Student: The target is a bacterial L-rhamnose mutarotase: MTRVCFTLQVDPAKLDAYREAHAAVWPEMLRALADTGWHDYRLFLRPDGLLVGILETEDFAAAQEAMARTEVNARWQAAMAGFFPSLGEARPDQGMVVLDQVFHLEEQLG

The starting minibinder is: SFYSEKERKTFGRLIAKIERTYKEGDYDNYGDYLNLFLDQLVNSKKEGLISEEAVREYNSIFLSFLAIYIEGSDDEKLIEKLKRVFEEELAS

Folding the sequences together gives this model.
Amino acid sequence: MTRVCFTLQVDPAKLDAYREAHAAVWPEMLRALADTGWHDYRLFLRPDGLLVGILETEDFAAAQEAMARTEVNARWQAAMAGFFPSLGEARPDQGMVVLDQVFHLEEQLG
Amino acid sequence: SFYSEKERKTFGRLIAKIERTYKEGDYDNYGDYLNLFLDQLVNSKKEGLISEEAVREYNSIFLSFLAIYIEGSDDEKLIEKLKRVFEEELAS
């Protein structure tokens, strides 16, 4: 298991709609995430639209590729596209900026 | 039955947000919630989460909200998307 942290930019004019879209995510989408290796997956939203995703996974590239092959993800990404105008034609699941971990307390405590 | 009640609550929240944004004259947020309503309705129909009767009822509600949106908004791209998706996925 590896901790992954990534960012995206949500249109700041659409934050309430973005929150509403995630209040009851489609059951098939939830199952697809779980089945493709997205564990303890959380999204955090800053008031200016910075979106921070945090998860645990065995292999993030493999998890992304597996999710990209599902039909439900194709529908979901199309539904979400209007929230990410800065990506142009890129899909949100392809525009993530993965961050480097620079500190882990428990690792240094031993 | 569990998914049907969860879907009904989700549609209820969206309807309330659309009605509130209409009263406030906030057509930008109105359009965003209407788009979510449409996407939720398409998915709920595809996955069999609501009855055929509920689909027909929500279709009627969507079209009423769309008519208001067309009158109040200049967002031609979103209007075109809403019309196209409804015709392709829900009109039958």
């Amino acid at each position: 298991m590896t901790r992954v942290c990534f960012t995206l930019q949500v249109d700041p004019a659409k934050l309430d709609a973005y929150r509403e879209a995630h209040a009851a995510v489609w059951p098939e989408m939830l199952r697809a995430l779980a089945d493709t290796g997205w564990h303890d997956y959380r999204l955090f939203l800053r008031p200016d639209g910075l979106l921070v995703g945090i998860l645990e996974t065995e292999d993030f590239a493999a998890a992304q590729e597996a999710m990209a092959r599902t039909e439900v993800n194709a529908r979901w990404q199309a539904a979400m596209a209007g929230f990410f105008p800065s990506l142009g034609e890129a899909r949100p699941d392809q525009g993530m900026v993965v961050l480097d971990q620079v500190f882990h307390l428990e690792e240094q405590l031993g | 039955s569990f998914y049907s009640e969860k879907e009904r609550k989700t549609f209820g929240r969206l309807i309330a947000k659309i009605e509130r944004t209409y009263k406030e004259g906030d057509y930008d947020n109105y359009g965003d919630y209407l788009n979510l309503f449409l996407d939720q309705l398409v998915n709920s129909k595809k996955e069999g989460l609501i009855s055929e009767e509920a689909v027909r009822e929500y279709n009627s509600i969507f079209l009423s909200f769309l008519a208001i949106y067309i009158e109040g908004s200049d967002d031609e791209k979103l209007i075109e998307k809403l019309k196209r998706v409804f015709e392709e996925e829900l009109a039958s």

Every structure and binding effect here is computed, not measured.

Does the binder's p.Asp39Phe variant retain less predicted affinity than the start?

Tutor: No, it is predicted to hold far more, and becomes the incumbent, the base for each trial until displaced. In binder helix 2, Asp39 touches only target Ala79, while Phe39 also reaches Trp26 and Ala78. This nonpolar patch probably suits a ring better than a charge.

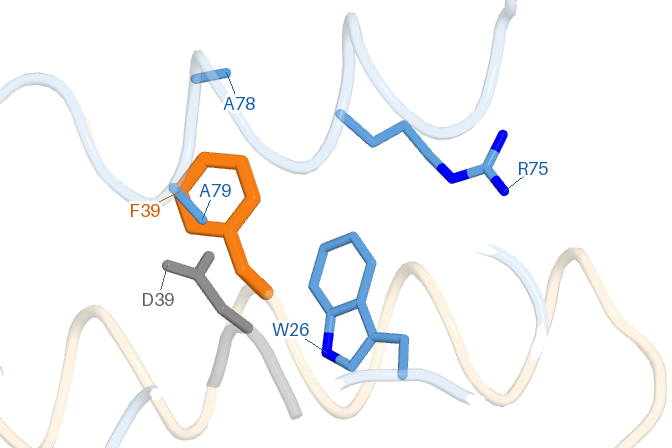
The p.Asp39Phe site, with the old side chain gray, the new one orange, and target Trp26, Arg75, Ala78 and Ala79 blue. Here and below, any dashes link polar atoms that lie close in one sampled model; the text follows the consensus of the predictions, so the two can differ.

Student: Does p.Glu47Pro leave predicted affinity intact?

Tutor: No, computed affinity drops sharply. Glu47 in binder helix 2 forms a salt bridge with target Arg75; proline makes no lasting contact, and the binder shifts. Proline may also distort the helix.

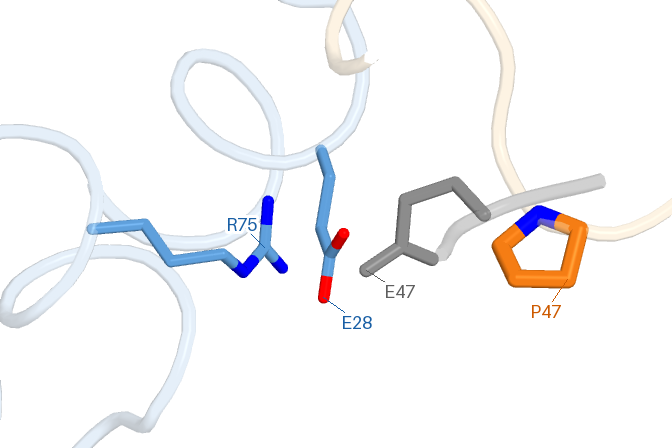
The p.Glu47Pro site beside target Glu28 and Arg75.

Student: Verdict on p.Phe39Tyr/p.Gln40Ser?

Tutor: Detrimental, by prediction. Tyr39 keeps the ring's contacts and Ser40 keeps the hydrogen bond to target Trp26, though binder Lys17 loses its salt bridge to target Glu20. Neither replacement can be blamed separately.

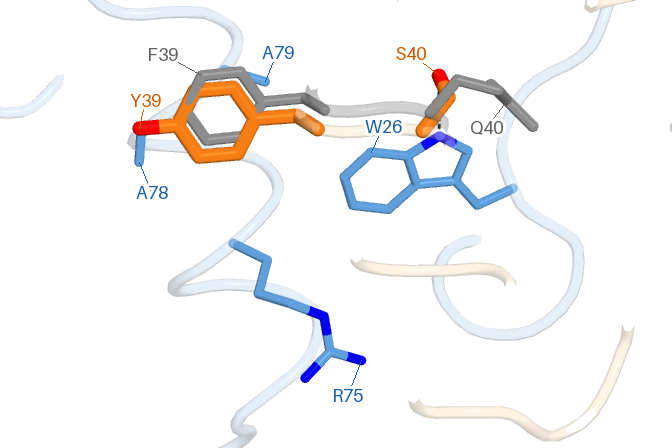
The p.Phe39Tyr/p.Gln40Ser sites with target Trp26, Arg75, Ala78 and Ala79.

Student: Does p.Arg13Asn retain less modelled affinity than the incumbent?

Tutor: Yes, it is expected to retain less. Arg13 in binder helix 1 pairs with the charge of target Glu20, which short, neutral asparagine hardly reaches. Binder Leu14, Lys17 and Leu36 also stop packing against that glutamate.

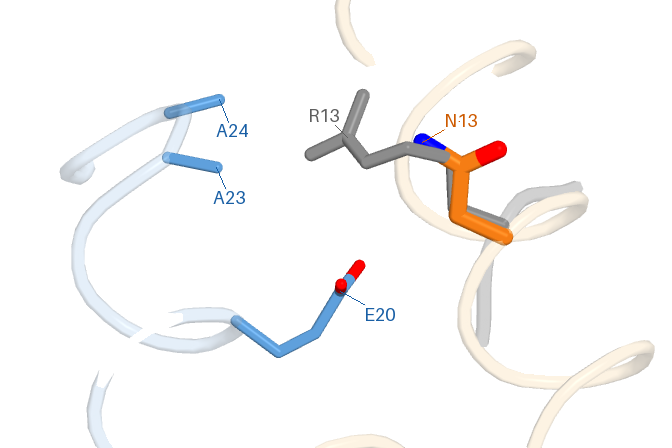
The p.Arg13Asn site near target Glu20, Ala23 and Ala24.

Student: Does p.Glu47Val/p.Lys81Phe leave computed affinity intact?

Tutor: No, predicted affinity falls steeply. Val47 gives up the salt bridge to target Arg75, and Phe81, in binder helix 4, loses lysine's hydrogen bond to the backbone of target Ala78. Either polar link could matter.

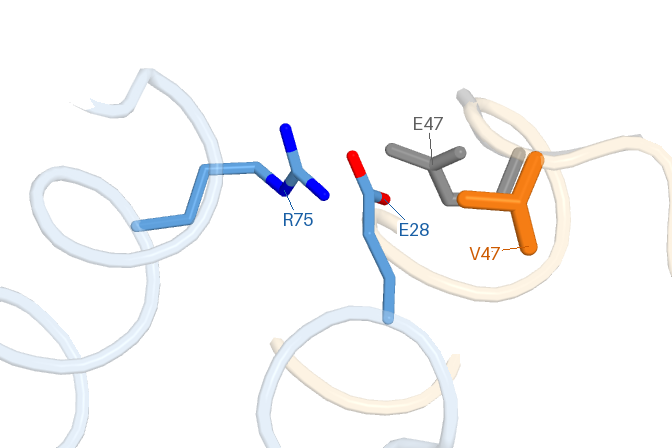
The p.Glu47Val site with target Glu28 and Arg75.

Student: Verdict on p.Leu14Ile?

Tutor: Predicted to be detrimental. Either side chain rests against target Glu20 from helix 1, but binder Glu47 trades its salt bridge with target Arg75 for a hydrogen bond to the Glu28 backbone. Isoleucine, branching nearer the backbone, may fit the helix less well.

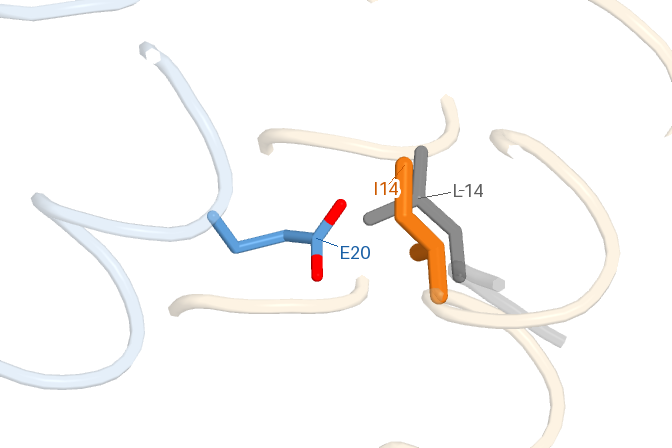
The p.Leu14Ile site beside target Glu20.

Student: Does p.Tyr33Asn retain less predicted affinity?

Tutor: Yes, far less in the model. Tyr33 in binder helix 2 lies against target Ala17 and Glu20, which asparagine only grazes. The ring's broad surface seems important.

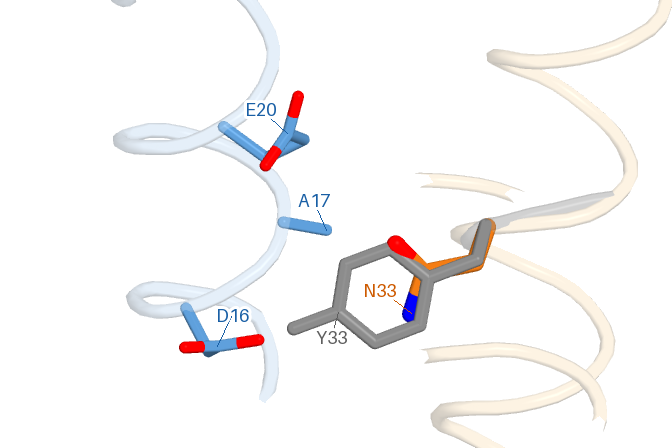
The p.Tyr33Asn site with target Asp16, Ala17 and Glu20.

Student: Does p.Lys6Gln/p.Asn43Ala leave modelled affinity intact?

Tutor: Predicted affinity actually increases, making this the incumbent. In helix 1, Gln6 touches target Ala24 as lysine does. In helix 2, Ala43 stays against target Trp26 but drops asparagine's hydrogen bond to Arg75, while binder Glu47 switches its salt bridge from target Arg75 to Arg31. Small, helix-favoring alanine may suit the spot, but the trial isolates neither replacement.

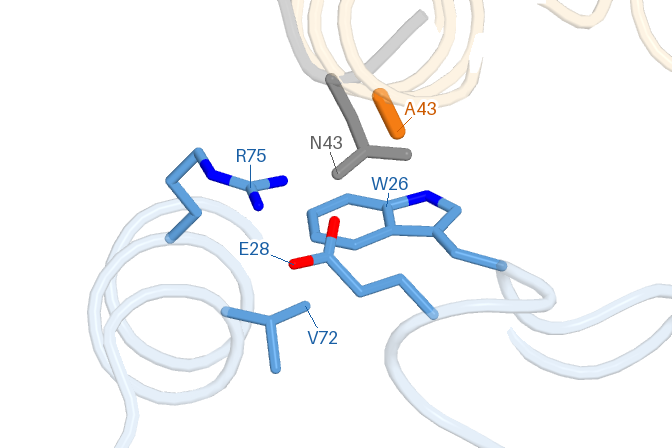
The p.Asn43Ala site with target Trp26, Glu28, Val72 and Arg75.

Student: Verdict on p.Lys17Asn/p.Asp32Tyr?

Tutor: Detrimental, as modelled. Helix 1 loses the salt bridge from Lys17 to target Glu20, and helix 2 the one from Asp32 to target Lys14. Tyr32 touches target Lys14, Gly82 and Phe83 and hydrogen-bonds to the Gly82 backbone, apparently without compensating.

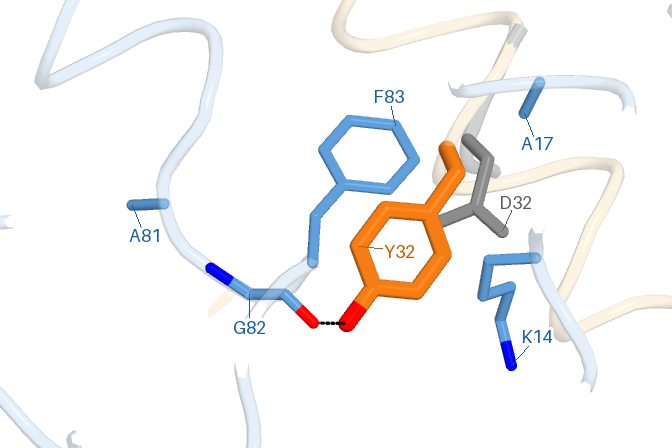
The p.Asp32Tyr site near target Lys14, Gly82 and Phe83.

Student: Does p.Ser4Ala/p.Glu7Ala retain less computed affinity?

Tutor: No, it is predicted to hold more, and becomes the incumbent. Of these helix 1 residues, only Glu7 brushes target Pro27, and neither alanine makes a lasting contact. The contacts don't explain the gain; alanine may stabilize the helix.

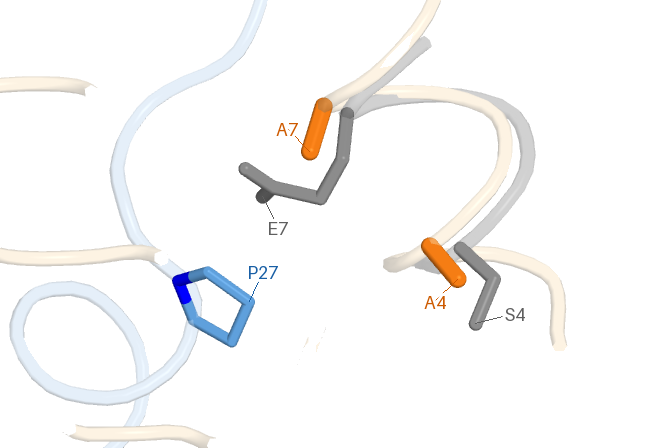
The p.Ser4Ala/p.Glu7Ala sites with target Pro27.

Student: Does p.Tyr33Leu/p.Lys81Leu leave predicted affinity intact?

Tutor: No, modelled affinity drops greatly. Leu33 still meets target Ala17, but Leu81 cannot hydrogen-bond to the backbone of target Ala78, and binder Leu36 loses touch with target Ala17 and Glu20. Either replacement may be responsible.

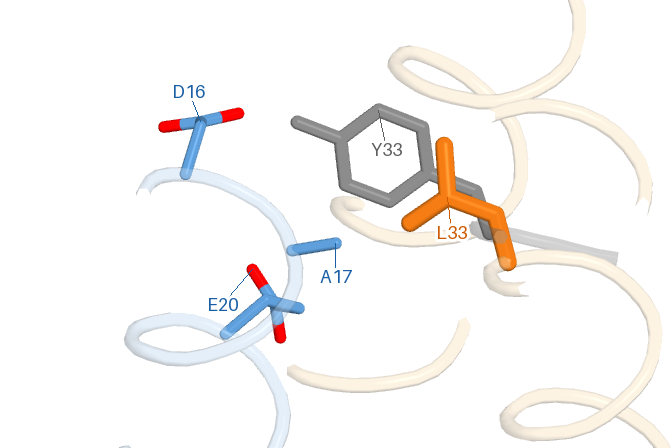
The p.Tyr33Leu site with target Asp16, Ala17 and Glu20.

Student: Verdict on p.Lys46Arg?

Tutor: Neutral in the predictions, so the incumbent stays. In binder helix 2, arginine adds a salt bridge to target Glu71 but, like lysine, lies against the positive Arg75. An extra charge pair need not bring a net gain.

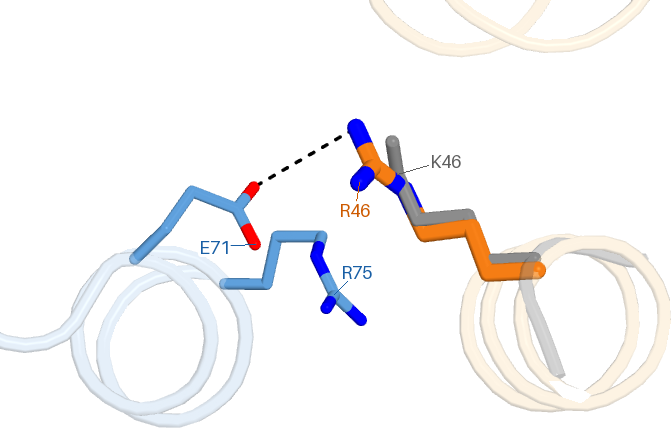
The p.Lys46Arg site beside target Glu71 and Arg75.

Student: Does p.Lys17Arg/p.Asn29Tyr retain less predicted affinity?

Tutor: No, it is expected to retain about the same, and is not kept. Arg17 preserves the salt bridge to target Glu20. In binder helix 2, Asn29 only skims the target, whereas Tyr29 lies against target Lys14, Asp16 and Ala17 and hydrogen-bonds to the nearby backbone. Why that brings no gain is unclear.

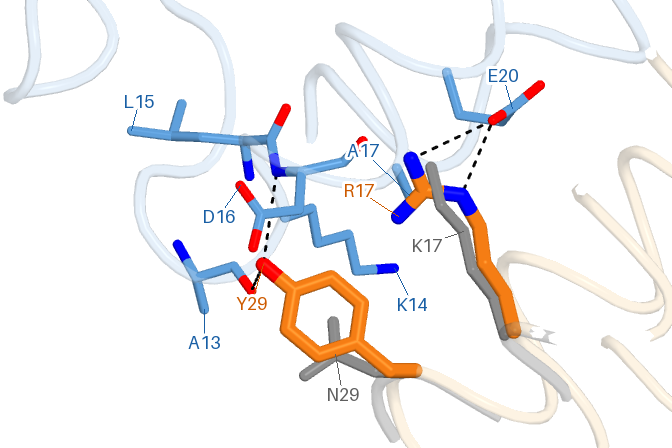
The p.Lys17Arg/p.Asn29Tyr sites with target Ala13 through Ala17 and Glu20.

Student: Does p.Ser1His/p.Glu19Asp leave computed affinity intact?

Tutor: Yes, predicted affinity is essentially intact, and the incumbent stands. Neither position, at the binder's tip or in helix 1, engages the target steadily before or after.

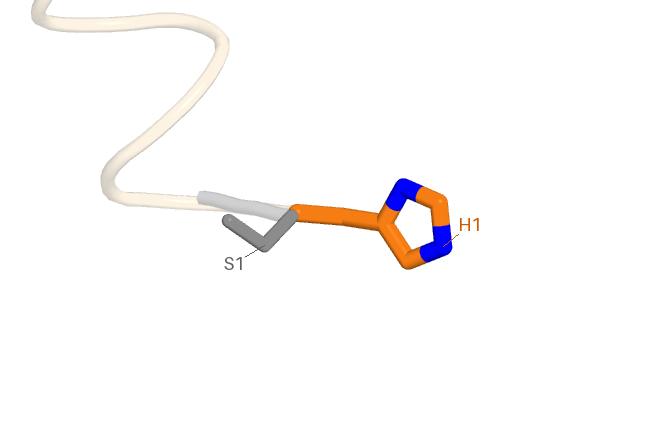
The p.Ser1His site, with no target residue close enough to draw.

Student: Verdict on p.Arg13Leu/p.Tyr33Arg?

Tutor: Strongly detrimental, by computation. Leu13 loses the salt bridge to target Glu20. Arg33 forms one instead, but gives up tyrosine's contact with target Ala17, and binder Leu14 and Leu36 leave the glutamate. Relocating the charge apparently cannot replace the original packing.

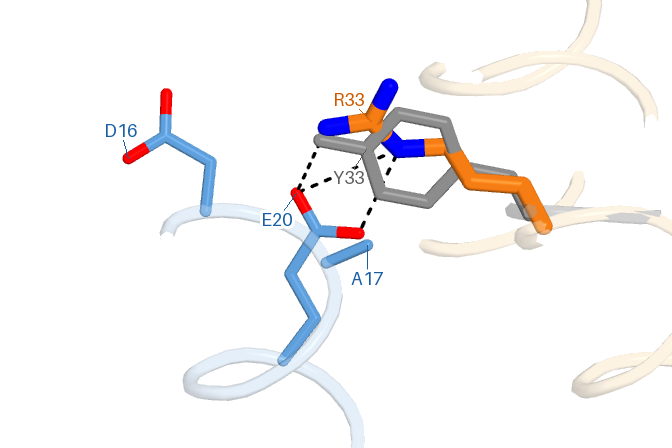
The p.Tyr33Arg site with target Asp16, Ala17 and Glu20.

Student: Does p.Asp32Tyr/p.Lys46Glu retain less modelled affinity?

Tutor: Yes, it is predicted to retain less. Tyr32 again trades the salt bridge with target Lys14 for contacts at Gly82 and Phe83. Binder Glu46 removes a like charge beside target Arg75 but scarcely reaches it. The lost bridge or lysine's lost packing could account for this.

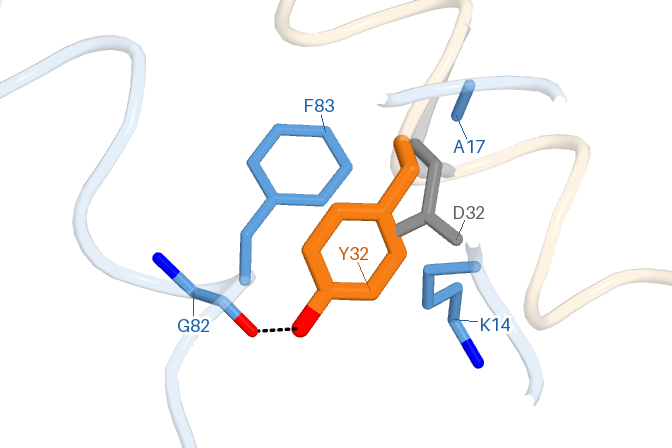
The p.Asp32Tyr site with target Lys14, Ala17, Gly82 and Phe83.

Student: Does p.Tyr3Glu/p.Arg13Met leave predicted affinity intact?

Tutor: No, computed affinity drops. In helix 1, Glu3 keeps tyrosine's contact with target Pro27, while Met13 touches target Glu20 without a salt bridge. That fits a need for charge at binder position 13, though Glu3 may contribute.

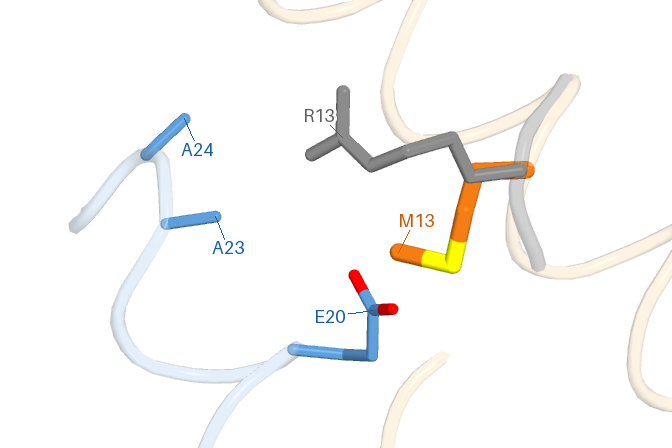
The p.Arg13Met site near target Glu20, Ala23 and Ala24.

Student: Verdict on p.Leu14Asn/p.Ala43Ile?

Tutor: Predicted to be very detrimental. Asn14 largely loses leucine's contact with target Glu20, and binder Lys17 loses its salt bridge there. Ile43 still meets target Trp26, but binder Leu49 leaves target Pro27. Polarity at position 14 or bulk at 43 could be the cause.

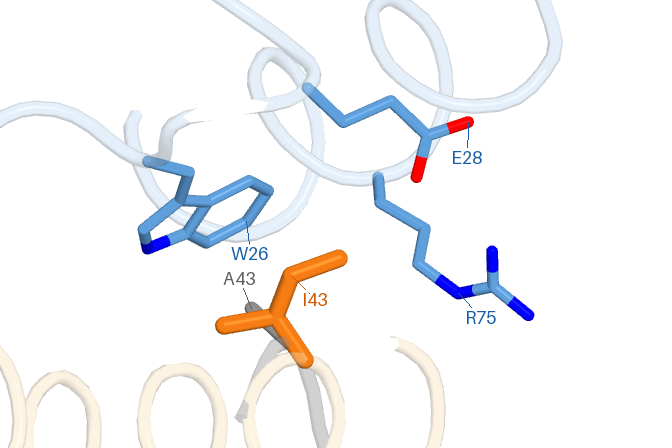
The p.Ala43Ile site with target Trp26, Glu28 and Arg75.

Student: Which design ranks best overall?

Tutor: The one carrying p.Ser4Ala/p.Lys6Gln/p.Glu7Ala/p.Asp39Phe/p.Asn43Ala, predicted to bind far better than the start: SFYAEQARKTFGRLIAKIERTYKEGDYDNYGDYLNLFLFQLVASKKEGLISEEAVREYNSIFLSFLAIYIEGSDDEKLIEKLKRVFEEELAS

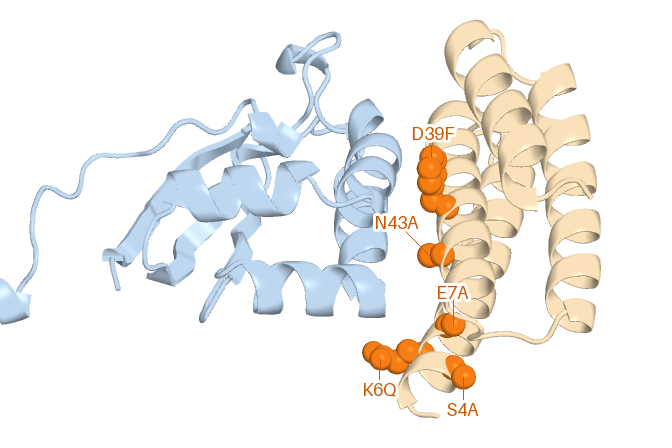
The final complex, with the target pale blue, the binder pale orange, and side chains differing from the start as orange spheres.

Student: What does this target want from a binder?

Tutor: The predictions favor phenylalanine at binder position 39, against target Trp26, Ala78 and Ala79. Around target Ala17 and Glu20, they favor packing from binder Tyr33, Leu14 and the unvaried Leu36, with arginine at 13 and a positive side chain at 17.

Trials with paired replacements suggest keeping binder Asp32 opposite target Lys14, and binder Lys81 by the backbone of target Ala78. They also favor Gln6 together with Ala43, and Ala4 with Ala7. Binder position 47 appears to want glutamate, within reach of target Arg31 or Arg75.

The predictions disfavor proline at 47, isoleucine at 14, losing the ring at 33, and designs that trade established salt bridges for neutral contacts. Extra contacts alone promise no gain.